Q: The target is a CopG family ribbon-helix-helix protein from a Nitrososphaerales archaeon.

Target sequence: MVKKFISISLPKDIVDRIDMIIKAGTLGYDSRPEFIKESVRKRLSELGHESGQTVRPFRIWDVTVDRVTIFDEMINRWVNIFIKEGVMTCELDRSEDCVHTKFVVEIPEVIAQFKRMGWKLPR

Starting minibinder: NNNLGGLTPEEQEQARHYERAMERGYRRHRRGMSREQRREFRALIREYERAARRVRSYDELQDAADEIVILMNAILDAQ

Folding the sequences together gives this model.
Amino acid sequence: MVKKFISISLPKDIVDRIDMIIKAGTLGYDSRPEFIKESVRKRLSELGHESGQTVRPFRIWDVTVDRVTIFDEMINRWVNIFIKEGVMTCELDRSEDCVHTKFVVEIPEVIAQFKRMGWKLPR
Amino acid sequence: NNNLGGLTPEEQEQARHYERAMERGYRRHRRGMSREQRREFRALIREYERAARRVRSYDELQDAADEIVILMNAILDAQ
């Protein structure tokens, strides 16, 4: 079970800037491939949101007290939506308001959980 | 990313969460699967467990989980 890979070239000055961010450790990325892959996934997620697509193929895999796990079939990615004291944060988009959190707040199991806990549903 | 496995305790818990999510997904959908599909799905869970033991970073864990779920979704979509 192996994904196919392709190579791309980036200007050295851009890669040097990525290396500086990795070395600083502030964003939690440990390597060039990790930083680049996640940045591109985030940008692709943003573009899907900006396009106003009303139907995006998400599959629900799990709902727990502290997270919702879905699979985004447009980008082939598990997406965790962390829930802390009624605040949802999308791991991928690093946002409290994205296409993934908007989908998750409509899940009946999530709505029931927020009601049980006394949390106000995000808009 | 400060330990021998490359995963923090929080990231190790995420690895266990993915396995539990896969098991719950199996239980949720098993009635609609053939005997062969059930066997394939459970084999994918075991494949995830093996891959998760070998990952050296959270990025690799997420990639492994993504690859397995793609195959699981193919089984679910074939119903």

A: All structures and binding effects here are computed, not measured, and could be mistaken.

Q: The first trial makes A65N and L71P in the binder, where Ala65 touches the target's Trp78 and Leu71 its Met1. Do they weaken or strengthen predicted binding?

A: They weaken it, and no reliable pose emerges. Proline may disrupt the third helix, though either replacement could be responsible.

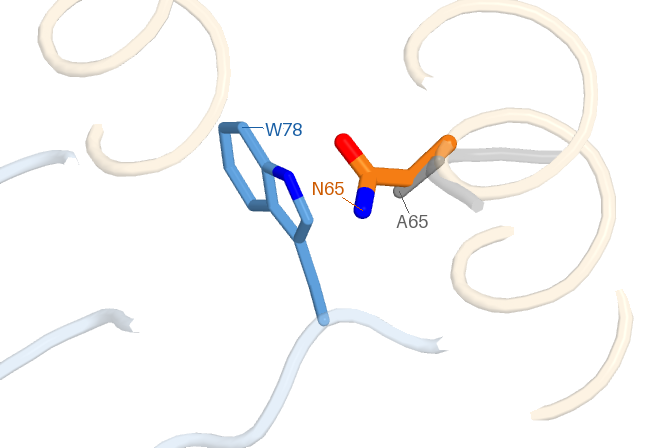
A65N near target Trp78, with the old side chain gray, the new one orange and target residues blue. Only one of the repeated predictions is pictured each time, with dashes for its possible hydrogen bonds; the description keeps to bonds found in a majority of the models.

Q: Next come G6N, A21V and V55A. Only Ala21 has a steady contact, with target Trp78. Tell me whether this variant gains or loses predicted affinity.

A: It gains greatly and becomes the running best. Val21 reaches the target's Trp61, Thr69 and Trp78, while Asn6 and Ala55 make no lasting contact. A larger nonpolar group plausibly fits that patch better, but valine's share isn't isolated.

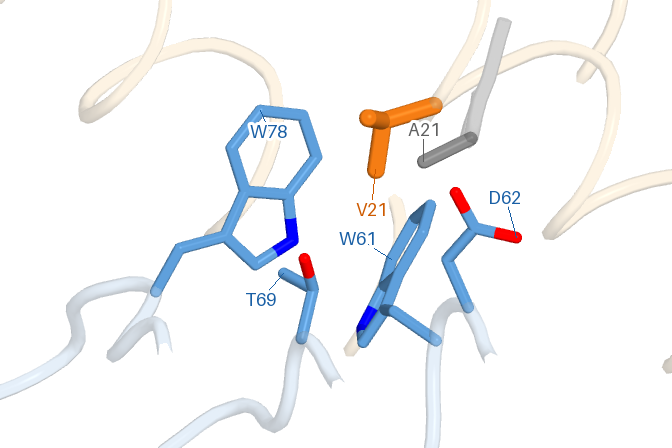
A21V with target Trp61, Asp62, Thr69 and Trp78.

Q: In the running best, Asp63 pairs with target Lys3, and Leu76 rests on target Arg59. With D63G and L76F, does the modelled binder hold on any differently?

A: Yes, it loses much of its hold. Phe76 touches the target's Arg59 and Trp61, but Gly63 gives up the salt bridge and may also loosen the helix.

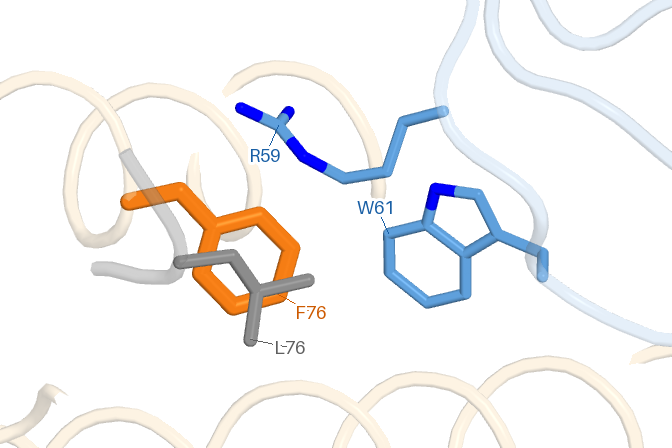
L76F with target Arg59 and Trp61.

Q: Binder Arg28 lies against target Ile60 and pairs with Glu109. Is predicted binding preserved, improved or reduced following R28D?

A: Sharply reduced, with no dependable pose. Aspartate probably lacks the reach and positive charge suited to this acidic neighborhood.

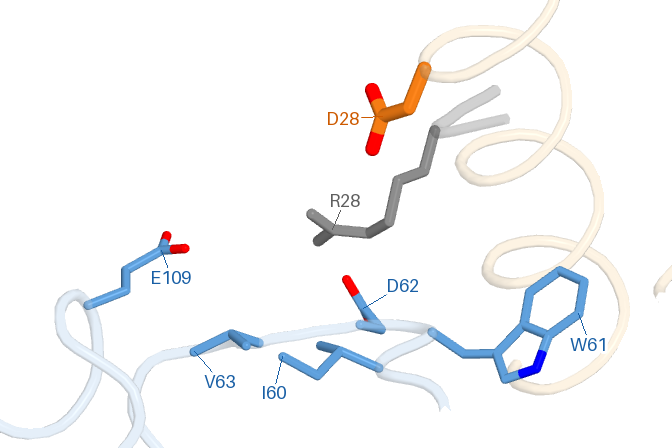
R28D with target Ile60, Trp61, Asp62, Val63 and Glu109.

Q: Binder Phe41, Glu67 and Leu76 touch the target's Trp61, Lys3 (faintly) and Arg59, respectively. Do F41W, E67K and L76V weaken or strengthen predicted binding?

A: They weaken it greatly, and the binder shifts. Trp41 still meets Trp61, Lys67 finds no partner, and Val76 only grazes Arg59. Valine may be too short, but the causes can't be separated.

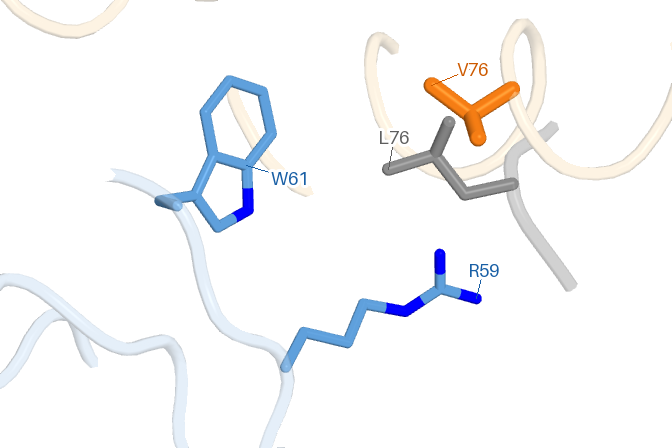
L76V with target Arg59 and Trp61.

Q: Back to Arg28, with its contacts to target Ile60 and Glu109. Does the R28W variant gain or lose predicted affinity?

A: It loses affinity. The binder adopts a different pose, with Trp28 against target Asn76. A bulky neutral ring apparently can't supply arginine's flexible, charged reach.

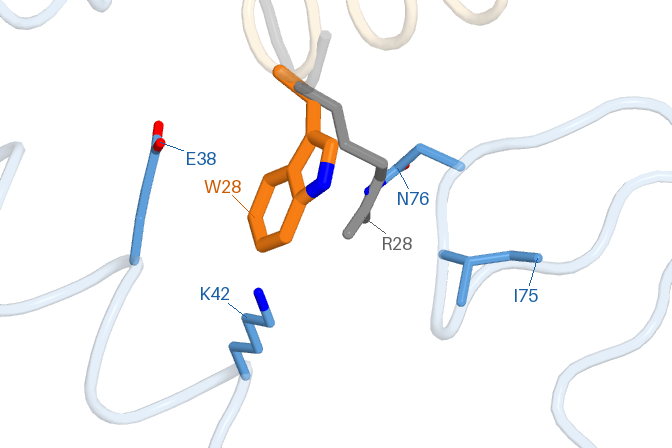
R28W with target Glu38, Lys42, Ile75 and Asn76, the old binder overlaid on the new pose.

Q: Val21 nestles against the target's Trp61, Thr69 and Trp78. If we swap in V21K, does the modelled hold change?

A: Yes, it drops steeply, leaving no trustworthy pose. Burying a long, charged side chain in this largely nonpolar spot is probably costly.

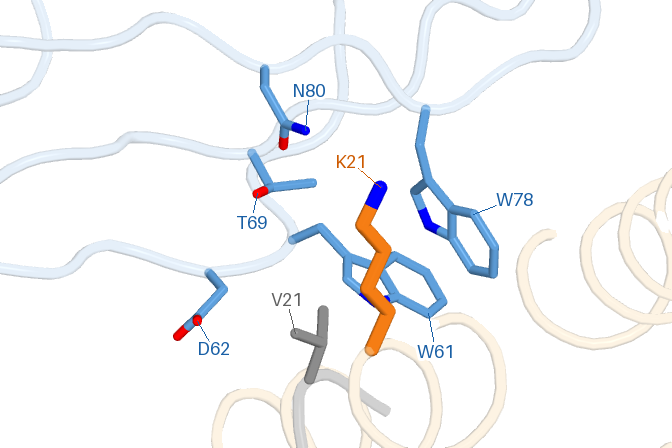
V21K with target Trp61, Asp62, Thr69, Trp78 and Asn80.

Q: Binder Gly25 only brushes target Trp61, while Val69 contacts Trp61, Phe71 and Trp78. Is predicted binding preserved, improved or reduced following G25M and V69G?

A: Improved, and both enter the running best. The pose shifts, Met25 settles on Trp61, and Gly69 just skims Phe71 and Trp78. Binder Gln14 also gains hydrogen bonds to target Arg67 and Asn80. One helix may fill space as the other yields it, though neither replacement is tested alone.

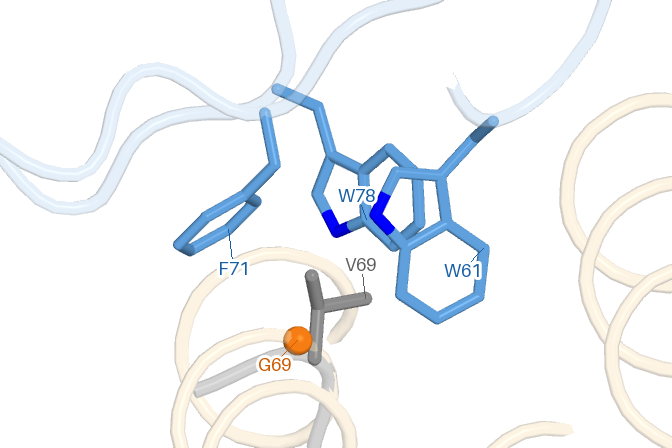
V69G with target Trp61, Phe71 and Trp78.

Q: Binder Tyr18 contacts the target's Trp78 and Asn80, and Arg24 pairs with its Asp62. Binder Asp66 pairs with target Arg41 and Arg77 and hydrogen-bonds to Trp78's backbone. Do Y18I, R24Y and D66I weaken or strengthen predicted binding?

A: They weaken it severely, and the pose becomes uncertain. Removing so many polar links together is a likely cause.

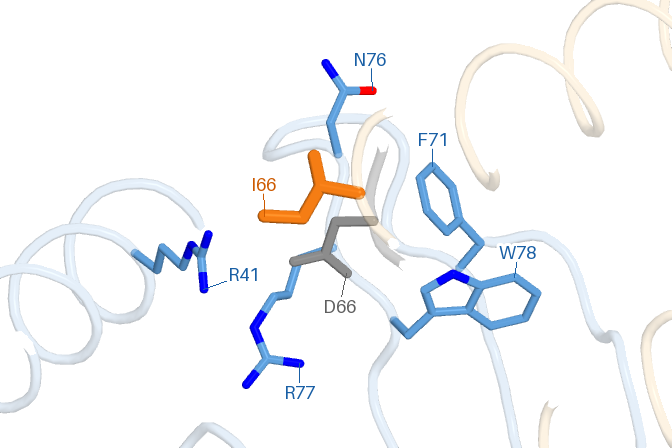
D66I with target Arg41, Phe71, Asn76, Arg77 and Trp78, the variant overlaid on the earlier pose.

Q: Glu49, in the binder's second helix, has no steady target contact. Tell me whether E49R gains or loses predicted affinity.

A: Neither; affinity is about the same, and the running best stays. Arg49 also finds no partner, so the charge reversal probably lies too far away to matter.

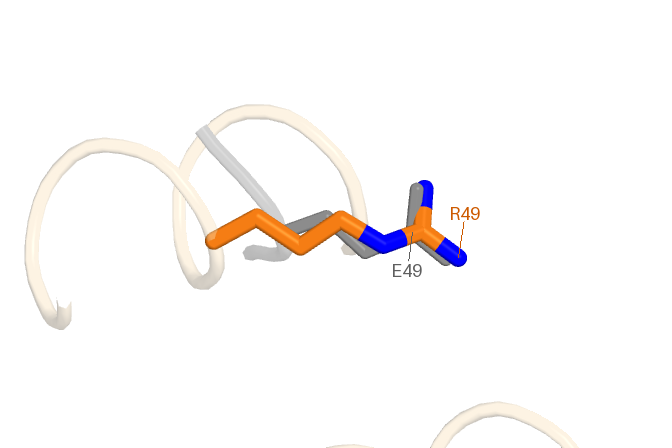
E49R, with no target residue near enough to draw.

Q: Binder Arg28 now grazes target Trp61, and Tyr58 hydrogen-bonds to target Glu91. Asp66 still holds the target's Arg41, Arg77 and Trp78. With R28F, Y58F and D66G, does the modelled binder hold on differently?

A: Yes, far more weakly, in a shifted pose. Phe28 has no steady contact, Phe58 lacks the hydroxyl that bonded Glu91, and Gly66 forms no salt bridges. Any of these losses could contribute.

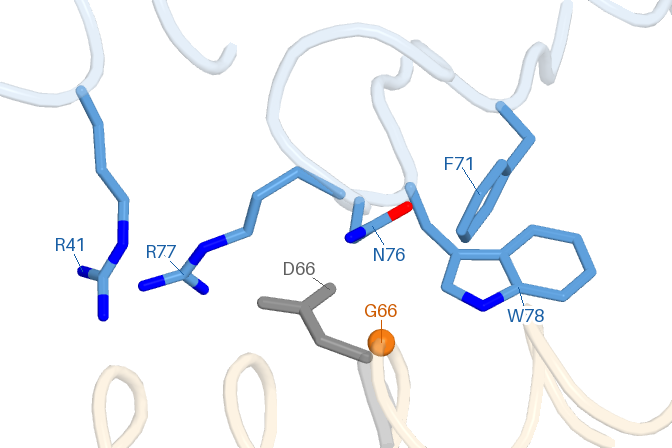
D66G with target Arg41, Phe71, Asn76, Arg77 and Trp78.

Q: The backbone of binder Ala65 hydrogen-bonds to target Trp78. Is predicted binding preserved, improved or reduced following A65P?

A: Greatly reduced. Pro65 keeps that bond and even presses against Trp78, so its contacts don't explain the drop. Proline lacks the amide hydrogen a helix needs and may strain this one.

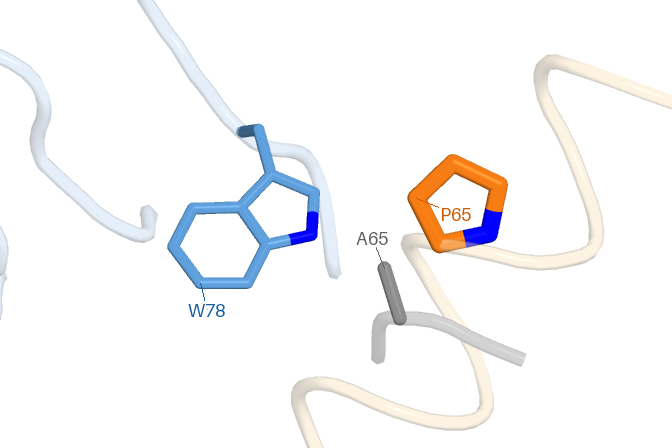
A65P with target Trp78.

Q: Binder Met22 rests on target Trp78, and Leu76 on Arg59 and Trp61. Do M22L and L76Y weaken or strengthen predicted binding?

A: They weaken it greatly, with no convincing pose. Both stay largely nonpolar, so shape may be the problem, at either site.

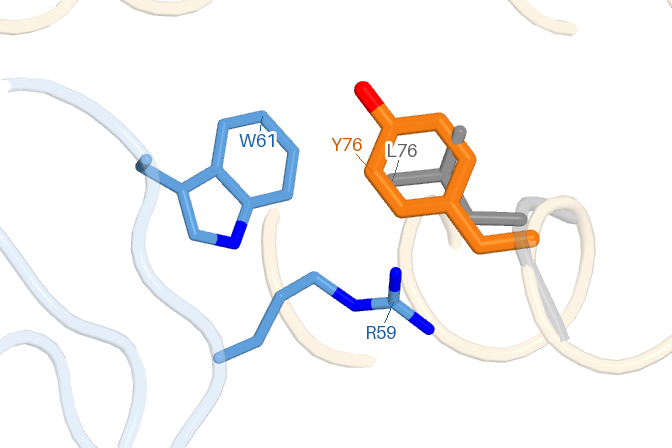
L76Y with target Arg59 and Trp61, the variant overlaid on the earlier pose.

Q: Binder His29 has no lasting contact with the target. Does the H29E variant gain or lose predicted affinity?

A: It gains affinity and becomes the running best. Glu29 has no steady target contact either, so the interface offers no explanation. It might stabilize its arginine-rich helix, but that is speculation.

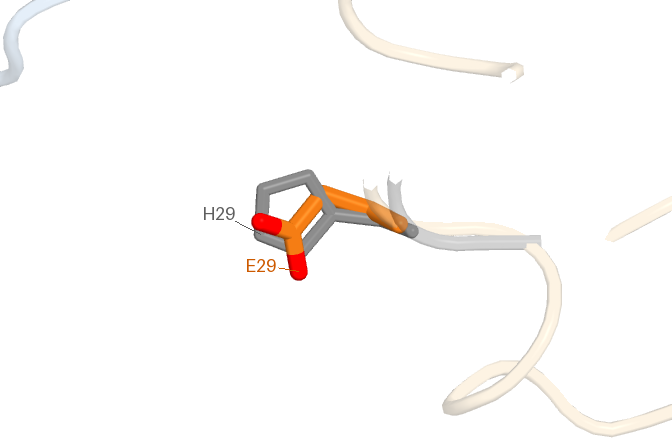
H29E, with no target residue close enough to show.

Q: Val21 now touches the target's Trp61, Asp62, Thr69 and Trp78. Binder Asp66 holds target Arg77 and Trp78, and Leu76 covers Arg59 and Trp61. With V21W, D66N and L76V, does the modelled hold change?

A: Yes, much of it is lost, and no clear pose remains. Tryptophan may overfill valine's niche, asparagine drops a charge and Val76 has less reach; their effects are entangled.

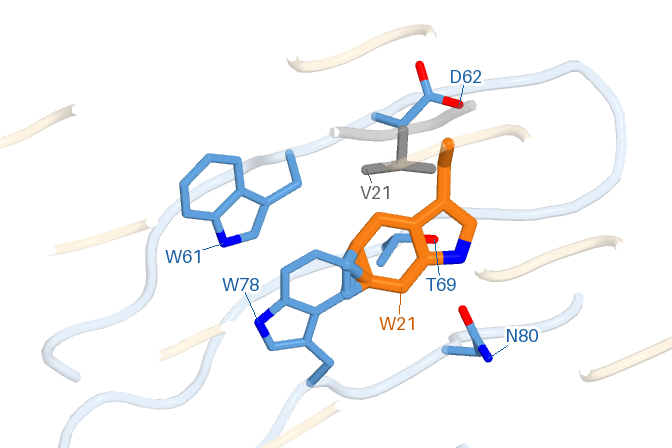
V21W with target Trp61, Asp62, Thr69, Trp78 and Asn80.

Q: Binder Arg28 now hydrogen-bonds to the backbone of target Trp61. Is predicted binding preserved, improved or reduced following R28Y?

A: Strongly reduced. The binder shifts, and Tyr28 makes no steady contact. As with the other replacements here, arginine's long, hydrogen-donating arm seems hard to mimic.

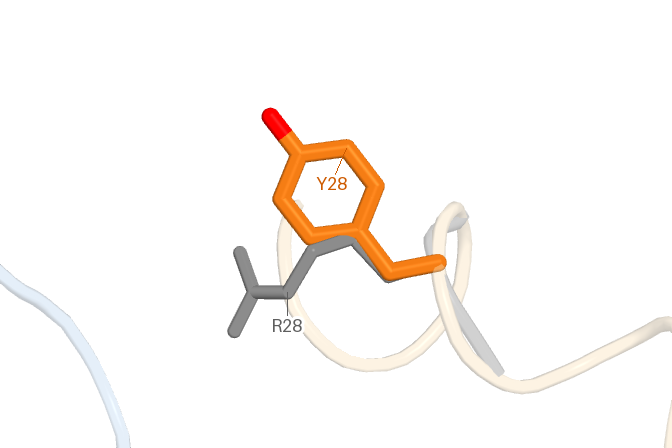
R28Y, the old binder overlaid on the new pose, with no target residue near enough to draw.

Q: Binder Tyr58 bonds to target Glu91, and Asp66 to target Arg77 and Trp78's backbone. Do Y58K and D66F weaken or strengthen predicted binding?

A: They weaken it greatly. Lys58 turns to the target's Gly28 and Glu34, while Phe66 leans on its Arg41, Arg77 and Trp78. These contacts apparently don't compensate for the original polar bonds.

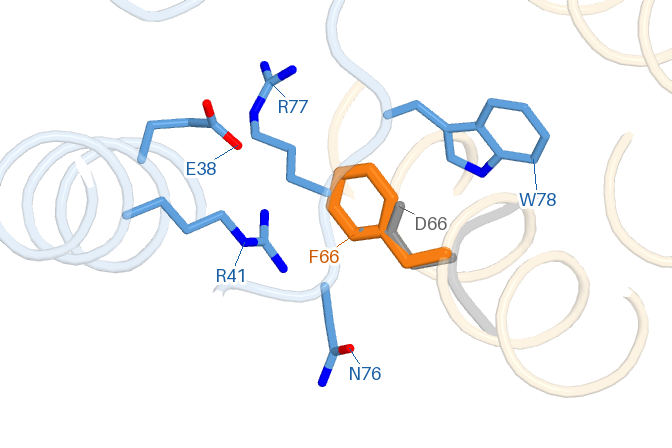
D66F with target Glu38, Arg41, Asn76, Arg77 and Trp78, the old binder overlaid on the new pose.

Q: Binder Tyr18 lies on target Trp78 and hydrogen-bonds to Asn80. Tell me whether Y18V gains or loses predicted affinity.

A: It loses affinity. Val18 still touches Trp78 but can't bond to Asn80, and binder Phe41 and Met72 leave target Trp61. Tyrosine's size and hydroxyl probably help seat the binder.

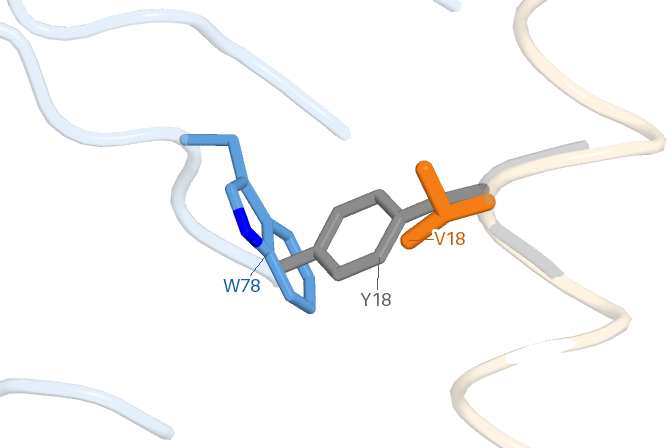
Y18V with target Trp78, the old binder overlaid on the new pose.

Q: Binder Phe41 sits against target Trp61. If we swap in F41K, does the modelled binder hold on any differently?

A: Yes, it loses a great deal of its hold. Lys41 makes no steady target contact. Losing nonpolar cover for Trp61 likely outweighs the contacts binder Asp59 picks up elsewhere.

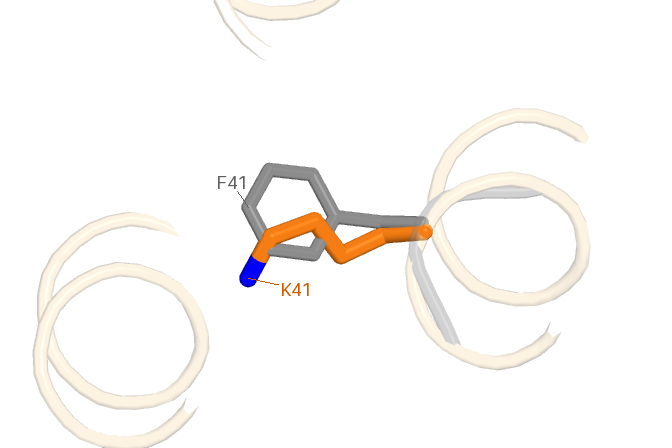
F41K, the old binder overlaid on the new pose, with no target residue close enough to show.

Q: Which design is best overall?

A: The one carrying G6N, A21V, G25M, H29E, V55A and V69G. It is predicted to bind far better than the start, with a confidently modelled interface.

Final sequence: NNNLGNLTPEEQEQARHYERVMERMYRRERRGMSREQRREFRALIREYERAARRARSYDELQDAADEIGILMNAILDAQ

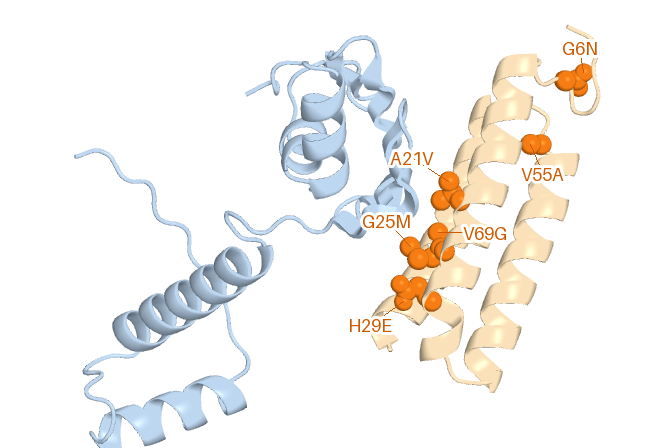
The final complex, target pale blue and binder pale orange, with side chains that differ from the start as orange spheres.

Q: What does this target want from a binder?

A: The predictions favor nonpolar cover for two tryptophans on the target's strands, Trp61 and Trp78. A compact valine at binder position 21 touches both. The binder's Met25, Phe41, Met72 and Leu76 surround Trp61, while its Tyr18 lies on Trp78 and bonds to target Asn80.

Around that center, they favor matched polar partners. Binder Arg28 reaches the backbone of target Trp61, and binder Tyr58 bonds to target Glu91. The binder's Arg24, Asp66 and Asp77 pair with the target's Asp62, Arg77 and Arg59, respectively. Support is firmest for Tyr18, Val21, Arg28 and Phe41, each replaced alone; Asp66 and Leu76 change only alongside other residues.

The predictions disfavor lysine at binder positions 21 and 41, aspartate or aromatic rings at 28, valine at 18, and proline within the third helix.